Designing an antibody Fv against a DUF5679 domain-containing protein

An arginine stands out at this site, set in a loop just beyond a run of cysteines and glycines. It belongs to our target, a bacterial DUF5679 domain-containing protein. All structures and binding outcomes here are computer predictions, not measurements.

Target sequence: MIKKILAPVQAWILLQGKCVGCGRNLSGAKKVEISGSLQKVICRCSRIYVFDKRRGRYHRATFEEAGYGKN

Starting binder: VH: QVQLVESGGGLVKPGGSLRLSCAASGFTFSRAWMSWVRQAPGKGLEWVGRIDGKLVNYTTDYAAPVKGRFTFSRDDSKNTLYLQMSSLKTEDTALYYCTTEVPKEGLFFEYDSYWGQGTLVTVSS VL: DIQMTQSPSSLSASVGDRVTITCRASQSIIDDLNWYQQKPGKAPKFLIYAASRLAGGVPSRFRGSGSGTDFTLTISSLQPEDFATYYCQQDLEDPWTFGQGTKVEIK

Computed backbone of the complex, before any changes:
Amino acid sequence: MIKKILAPVQAWILLQGKCVGCGRNLSGAKKVEISGSLQKVICRCSRIYVFDKRRGRYHRATFEEAGYGKN
Amino acid sequence: QVQLVESGGGLVKPGGSLRLSCAASGFTFSRAWMSWVRQAPGKGLEWVGRIDGKLVNYTTDYAAPVKGRFTFSRDDSKNTLYLQMSSLKTEDTALYYCTTEVPKEGLFFEYDSYWGQGTLVTVSS
Amino acid sequence: DIQMTQSPSSLSASVGDRVTITCRASQSIIDDLNWYQQKPGKAPKFLIYAASRLAGGVPSRFRGSGSGTDFTLTISSLQPEDFATYYCQQDLEDPWTFGQGTKVEIK
């Protein structure tokens, strides 16, 4: 039940352009170009997102997109 | 029980060098970003820069007045943050604080900010 | 860089007074604004974050409000322990910048 309630709230937070962990606005976060219209966006709290410039939307970076476990 | 303790401040001549330390305890140091903030005597607060944690590869960012002269480093095995200062100027005279944020368990964006007591750097002829 | 300007630079007040401090950003910081309290000889104390959220252990007489470029810290009934200097700070982007401070003094 709690997980079902939290997922919609986190989706709404991310639609507002905010980090789901610390609530800071992602528009000011560090950005690294990936390719095409995609940017890796790194919140100060260390959470990583991908911003699609064409759609104007964020998603939480997958493990692969974040680069966790490399090296 | 989060604690930050700065040390290494002192009197130094212009052009000199000094290394500050910040000993940390009570949180997972390797995951935390760390920052230095300074306060000149009788003045306001000035951000000096930031060093990120392990998950984002210890990236750094520095305020313009100190860029190229100050270097942050950290030793996660010792829970210690370092500030190496070189080419010191009289305007670098300040009380230097280390600071961080530590998340609290909760449903929403909850964290506290923690500061050390500061260590005084005096740059004078 | 985003400049933060506080008003007033100082004020005198009595215990029980309502105190209002304002902070203006040179460009929109949305709601990424913090407030700190600092007493002489002490480190700054985290007071408010995200413009309006109280930090842990902060009394409910403190209230933050505002968004965009204009922000307000209100103390609804000033207590003896509230005489201090207050700083606003933006954390939208690097470099993080502070206002020049507002000293709240006993009348």
């Amino acid at each position: 039940m709690i997980k079902k309630i939290l997922a919609p709230v986190q989706a709404w937070i991310l639609l507002q352009g905010k980090c789901v962990g610390c609530g800071r606005n992602l528009s000011g976060a560090k950005k690294v170009e990936i390719s095409g219209s995609l940017q890796k966006v790194i919140c100060r709290c260390s959470r990583i997102y991908v911003f699609d410039k064409r759609r104007g939307r964020y998603h939480r970076a997958t493990f692969e997109e974040a680069g966790y476990g490399k090296n | 029980q989060v604690q930050l303790v700065e040390s290494g401040g002192g009197l130094v001549k212009p052009g000199g060098s000094l290394r500050l330390s910040c000993a940390a305890s009570g949180f997972t140091f390797s995951r935390a970003w760390m920052s230095w903030v300074r306060q000149a005597p009788g003045k306001g607060l000035e951000w000096v820069g930031r060093i990120d944690g392990k998950l984002v590869n210890y990236t750094t960012d520095y305020a313009a007045p100190v860029k190229g002269r100050f270097t942050f480093s950290r030793d996660d095995s010792k829970n210690t943050l370092y500030l190496q200062m070189s080419s010191l100027k009289t305007e670098d005279t300040a009380l230097y604080y280390c600071t961080t944020e530590v998340p609290k368990e909760g449903l929403f964006f909850e964290y506290d900010s923690y500061w050390g007591q500061g260590t005084l750097v005096t740059v004078s002829s | 860089d985003i400049q933060m300007t506080q008003s007033p630079s100082s004020l005198s007040a009595s215990v029980g007074d309502r105190v209002t401090i304002t902070c203006r950003a040179s460009q929109s910081i949305i709601d990424d604004l913090n407030w700190y309290q600092q007493k002489p000889g002490k480190a700054p104390k985290f007071l408010i974050y995200a413009a309006s959220r109280l930090a842990g252990g902060v009394p409910s007489r403190f209230r933050g409000s505002g968004s965009g470029t204009d922000f307000t810290l209100t103390i609804s009934s000033l207590q003896p322990e509230d005489f201090a200097t207050y700083y606003c700070q933006q954390d939208l982007e690097d470099p993080w910048t502070f206002g020049q401070g507002t000293k709240v003094e006993i009348k």

Binder residues are marked HC (heavy chain) or LC (light chain), and unmarked residues are the target's. Numbering is sequential along each chain, not by an antibody scheme. Each variant is built on and compared with the baseline, the best design so far.

(1) For the LC Ile30Leu + LC Leu92Phe variant, we'd expect binding on par with the baseline's. In CDR-L1, leucine lies against Asn25 as isoleucine does. In CDR-L3, phenylalanine keeps Asn25 and Gly28 and adds Ser27, while HC Trp33 loses Arg44 and HC Val56 loses Ile42. Gains and losses may cancel, and neither change is kept.

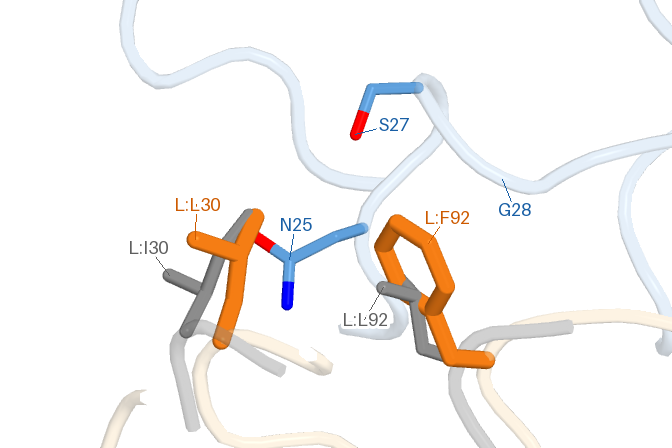
LC Leu92Phe and LC Ile30Leu beside Asn25, Ser27 and Gly28, with old side chains gray, new ones orange and target residues blue. Here and below, any dashes link polar atoms that lie close in one sampled model; the discussion ignores those that don't recur across predictions.

(2) If HC Arg50Trp + HC Leu107Phe is introduced, predicted binding stays about the same. In CDR-H2, tryptophan preserves the arginine's contact with Arg44 and removes a pairing of like charges, without evident benefit. HC position 107, in CDR-H3, has no lasting target contact with either side chain. The baseline stands.

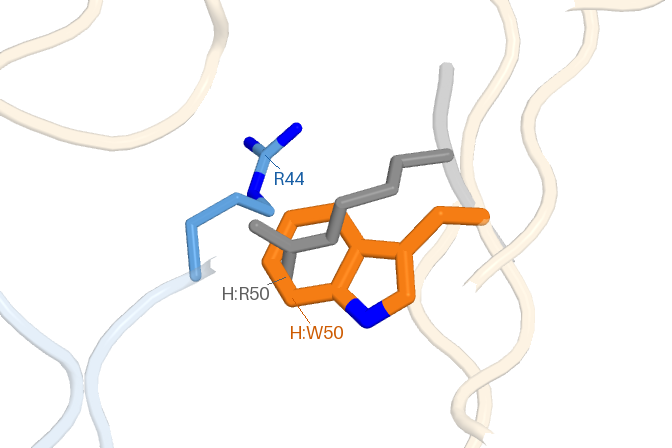
HC Arg50Trp beside Arg44.

(3) HC Phe109Asn + LC Asp91Trp greatly weakens predicted binding, and no reliable pose emerges. In the baseline, HC Phe109 of CDR-H3 covers helical Ile13 and the loop from Val20 to Gly23, while LC Asp91 of CDR-L3 forms a salt bridge with Arg24. Losing either the hydrophobic ring or the charge could be responsible. Both changes are dropped.

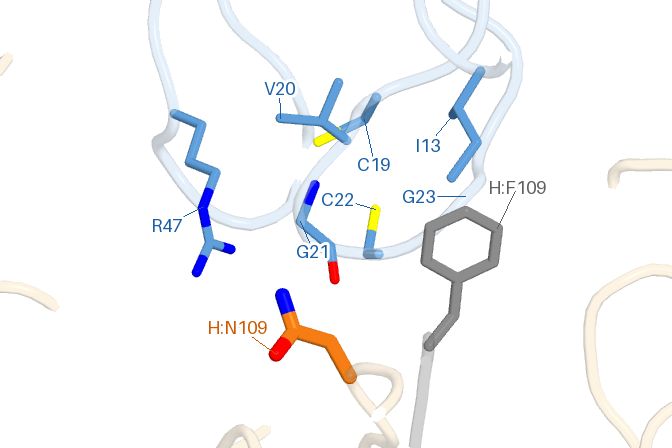
HC Phe109Asn with Ile13, the Cys19 to Gly23 loop and Arg47.

(4) For HC Phe109Val alone, we'd expect weaker binding than the baseline's. Valine still touches Gly21, Cys22 and Gly23 but loses Ile13 and Val20. It is hydrophobic, yet apparently too short to span the gap between loop and helix, so we do not keep it.

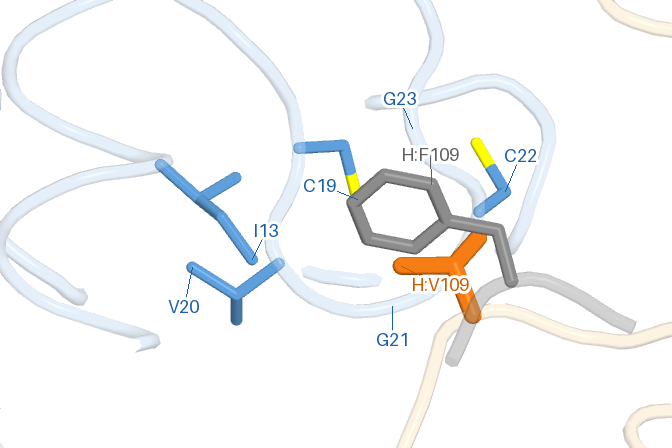
HC Phe109Val with Ile13 and the Cys19 to Gly23 loop.

(5) With LC Glu93Gly, modelled binding stays about the same. This CDR-L3 glutamate rests against Gly28, whereas glycine only grazes Gly28 and Arg44. The acid has no salt bridge to lose, which may explain why it seems dispensable. The baseline is unchanged.

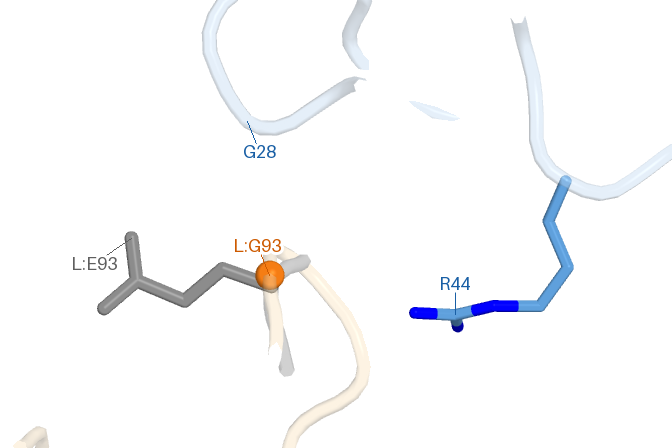
LC Glu93Gly near Gly28 and Arg44.

(6) LC Asp94Glu strengthens predicted binding. The longer CDR-L3 side chain gives up aspartate's salt bridge with Arg44 and only brushes Lys30. However, HC Glu101 and LC Asp91 now both bridge to Arg44, LC Asp91 adds a backbone hydrogen bond with it, and HC Leu55 meets Ser46. HC Tyr111 loses Cys22, and LC Asp32 loses its contact with Arg24 and its bond to the Asn25 backbone. The benefit is probably indirect, through rearrangement around Arg44. This becomes the baseline.

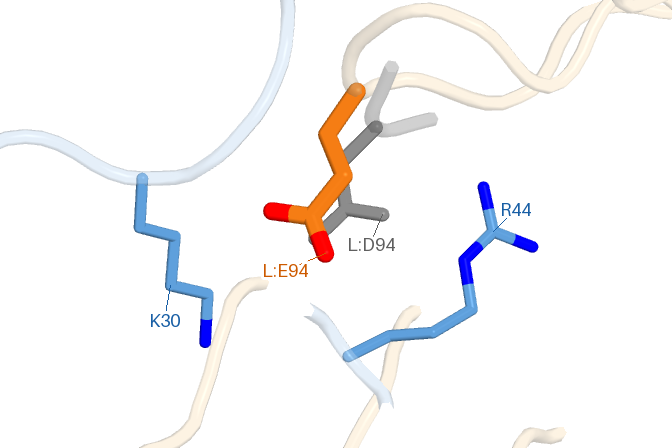
LC Asp94Glu with Lys30 and Arg44.

(7) For HC Val56Gly + LC Leu92Arg, we'd expect far weaker binding, and the complex cannot be placed with confidence. Glycine removes the CDR-H2 side chain that lies on the strand residues Ile42 and Ser46. Arginine replaces a leucine touching Gly28, adding positive charge near an already basic surface. Either could do harm, and neither is kept.

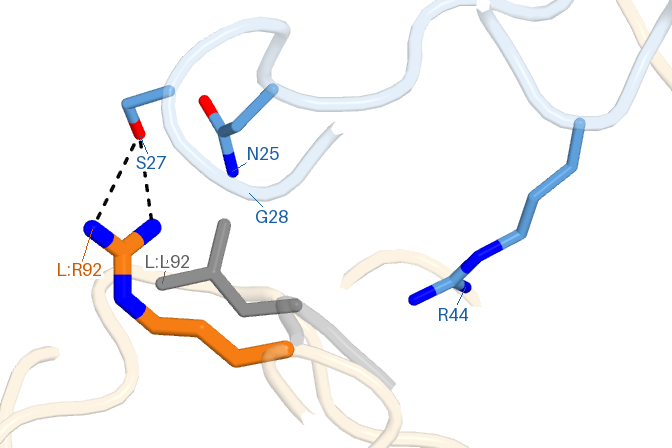
LC Leu92Arg with Asn25, Ser27, Gly28 and Arg44.

(8) If HC Leu55Ile + LC Asp91Leu is introduced, predicted binding falls sharply, with no dependable pose. HC Leu55, in CDR-H2, touches Ser46, and isoleucine is a conservative replacement. LC Asp91 pairs with both Arg24 and Arg44, which leucine cannot do. The lost acid is the likelier cause, although it is not tested alone. We discard the pair.

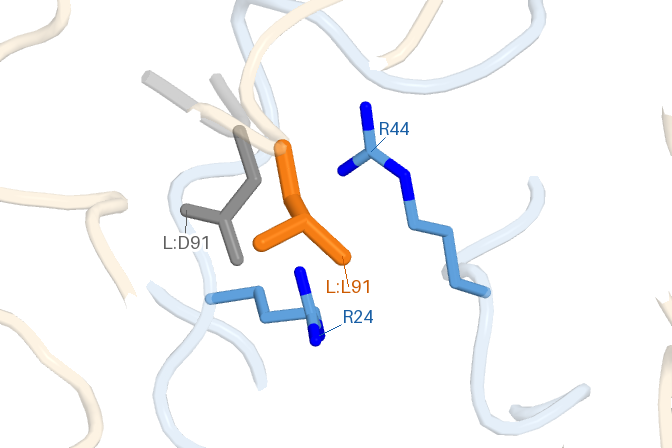
LC Asp91Leu with Arg24 and Arg44.

(9) HC Arg50Leu weakens predicted binding and is dropped. The arginine sits near Lys30 and Arg44, so removing its charge looks attractive. Yet leucine makes no lasting contact, HC Val56 loses Ser46, and LC Glu93 loses Gly28. Since tryptophan is tolerated in variant 2, on the earlier baseline, reach may matter more here than relief from repulsion.

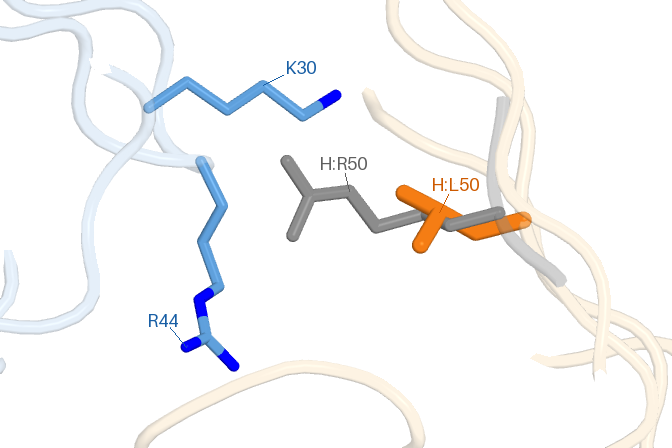
HC Arg50Leu with Lys30 and Arg44.

(10) For LC Leu92Pro, we'd expect much weaker binding than the baseline's. Proline keeps Gly28 and adds Ala29, but the pose shifts: HC Leu55 moves from Ser46 to Tyr68, and LC Asp91 loses its backbone hydrogen bond with Arg44. Proline's constrained backbone may distort CDR-L3 next to that aspartate. Leucine stays.

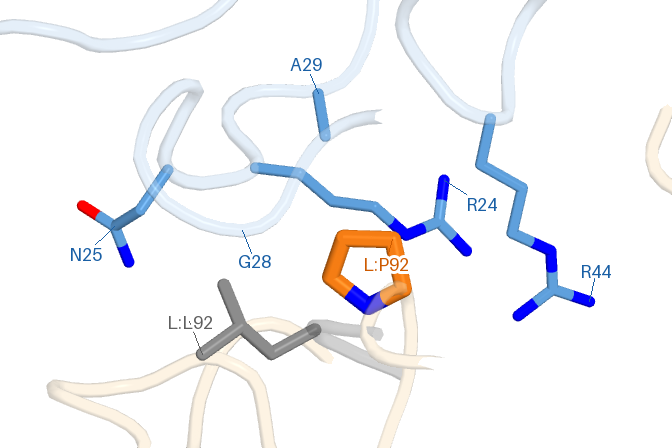
LC Leu92Pro with Arg24, Asn25, Gly28, Ala29 and Arg44, the old binder superimposed on the new pose.

(11) With HC Tyr111Val, modelled binding weakens. This CDR-H3 tyrosine lies against Arg24 and hydrogen-bonds to it, whereas valine touches only Cys22. The binder shifts, and HC Leu55 and HC Val56 both leave Ser46. New contacts, including HC Trp33 bonding to the Arg44 backbone, do not compensate. A short, nonpolar side chain seems inadequate, and we keep tyrosine.

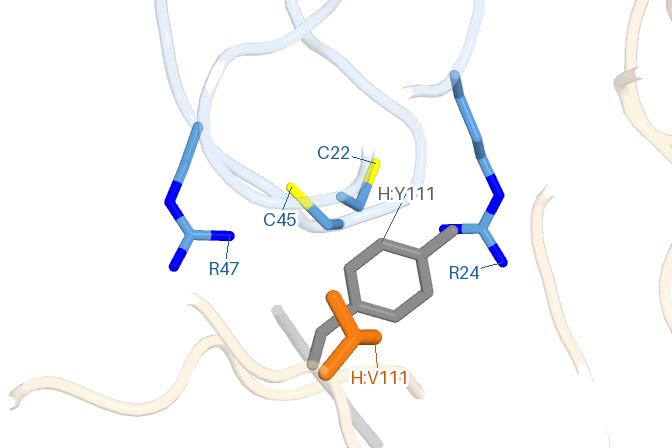
HC Tyr111Val with Cys22, Arg24, Cys45 and Arg47, the old binder superimposed on the new pose.

(12) HC Thr59Ser leaves predicted binding essentially unchanged. In CDR-H2, threonine skims Lys30, while serine hydrogen-bonds to it. Such a bond may gain little over those both partners can make with water. The change is not carried forward.

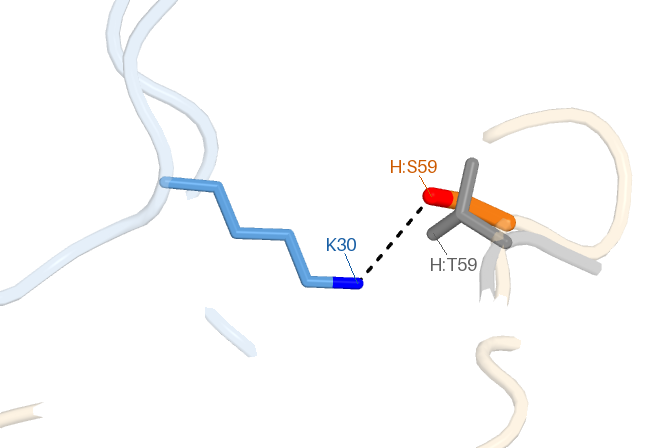
HC Thr59Ser beside Lys30.

(13) For HC Tyr111Arg, we'd expect binding comparable to the baseline's. Arginine trades the hydrogen bond with Arg24 for one to the Cys22 backbone and lies against both residues, despite the like charge. HC Phe108 gains Val9, but HC Glu101 loses its bridge to Arg44. Length and hydrogen bonding may let arginine substitute where valine cannot. The baseline holds.

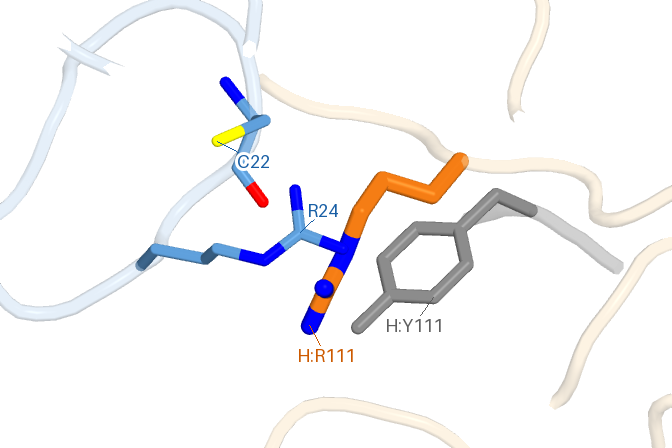
HC Tyr111Arg with Cys22 and Arg24.

(14) If HC Arg50Glu + HC Tyr111Glu is introduced, predicted binding weakens greatly. HC Glu50 hardly reaches Lys30 or Arg44. HC Glu111 abandons Arg24, touching Cys22 and Cys45 and forming a salt bridge with Arg47. The pose moves, and CDR-H2 loses Ser46. We cannot apportion the loss, but adding acids against a basic target is evidently not enough. Neither is kept.

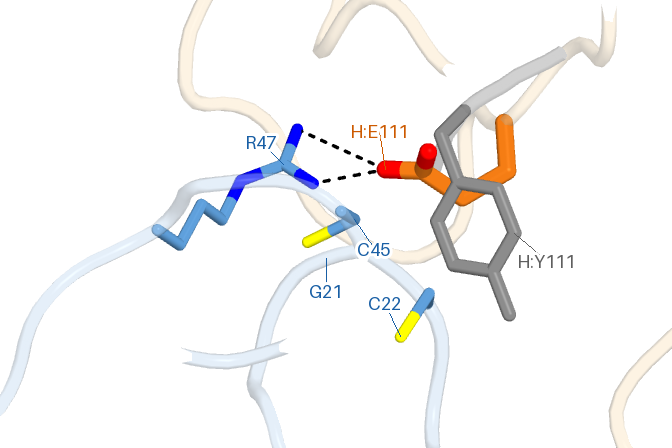
HC Tyr111Glu with Gly21, Cys22, Cys45 and Arg47, the old binder superimposed on the new pose.

(15) HC Phe108Met + HC Phe109Leu strengthens predicted binding. In CDR-H3, methionine reaches helical Gln10, where phenylalanine has no stable contact. Leucine covers less of the loop than its predecessor, but keeps Ile13, unlike valine, and gains a backbone-to-backbone hydrogen bond with Gly21. HC Tyr111 regains Cys22, and LC Asp32 regains Arg24 and the Asn25 backbone, while HC Glu101 loses Arg44. The flexible pair may seat the loop better, though neither change can be credited alone. Both are kept.

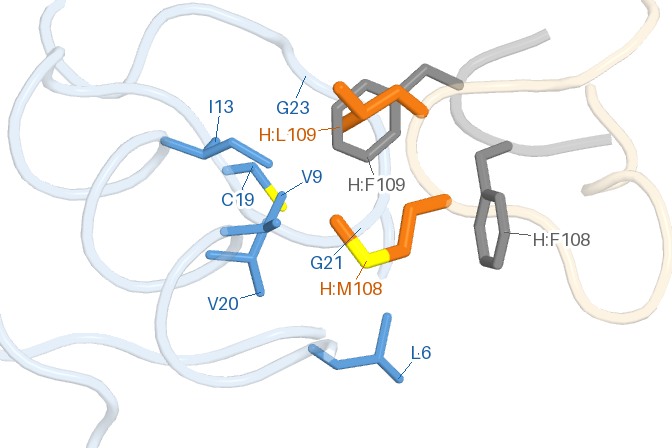
HC Phe109Leu and HC Phe108Met with Leu6, Val9, Ile13, Cys19, Val20, Gly21 and Gly23.

The best design overall carries LC Asp94Glu + HC Phe108Met + HC Phe109Leu. It is predicted to bind far better than the start, with moderate confidence in the modelled interface.

Final binder: VH: QVQLVESGGGLVKPGGSLRLSCAASGFTFSRAWMSWVRQAPGKGLEWVGRIDGKLVNYTTDYAAPVKGRFTFSRDDSKNTLYLQMSSLKTEDTALYYCTTEVPKEGLMLEYDSYWGQGTLVTVSS VL: DIQMTQSPSSLSASVGDRVTITCRASQSIIDDLNWYQQKPGKAPKFLIYAASRLAGGVPSRFRGSGSGTDFTLTISSLQPEDFATYYCQQDLEEPWTFGQGTKVEIK

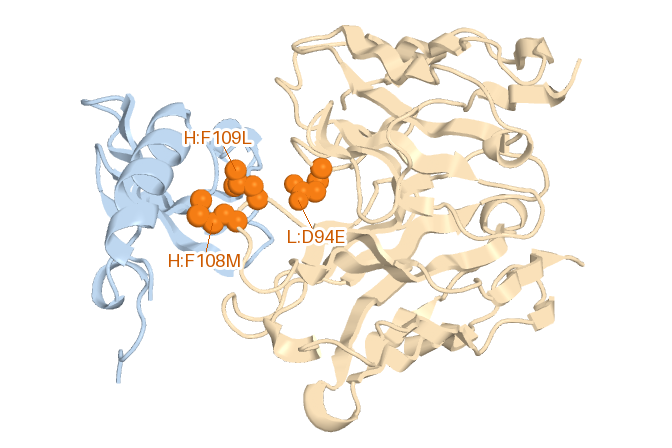
The final complex, with the target pale blue, the binder pale orange and side chains that differ from the start as orange spheres.

What does this target want? The predictions favor well-placed acids around its basic residues: LC Asp91 between Arg24 and Arg44, HC Glu101 at Arg24, LC Asp31 at Lys18 and HC Asp52 at Lys30. They also prefer glutamate to aspartate at LC position 94. HC Trp33 and LC Trp96 flank Arg44, LC Asp32 bonds to Asn25, and HC Leu55 and HC Val56 cover Ser46, though none of these is tested alone.

In CDR-H3, the predictions favor a hydrophobic residue at HC position 109 that reaches Ile13, best of all leucine paired with HC Met108, and a long hydrogen-bonding side chain at HC position 111. HC position 50 appears to need a large side chain. They argue against valine at HC positions 109 and 111, leucine at HC position 50, proline at LC position 92 and paired acids at HC positions 50 and 111. Removing LC Asp91 also looks risky, since both variants lacking it lose a reliable pose.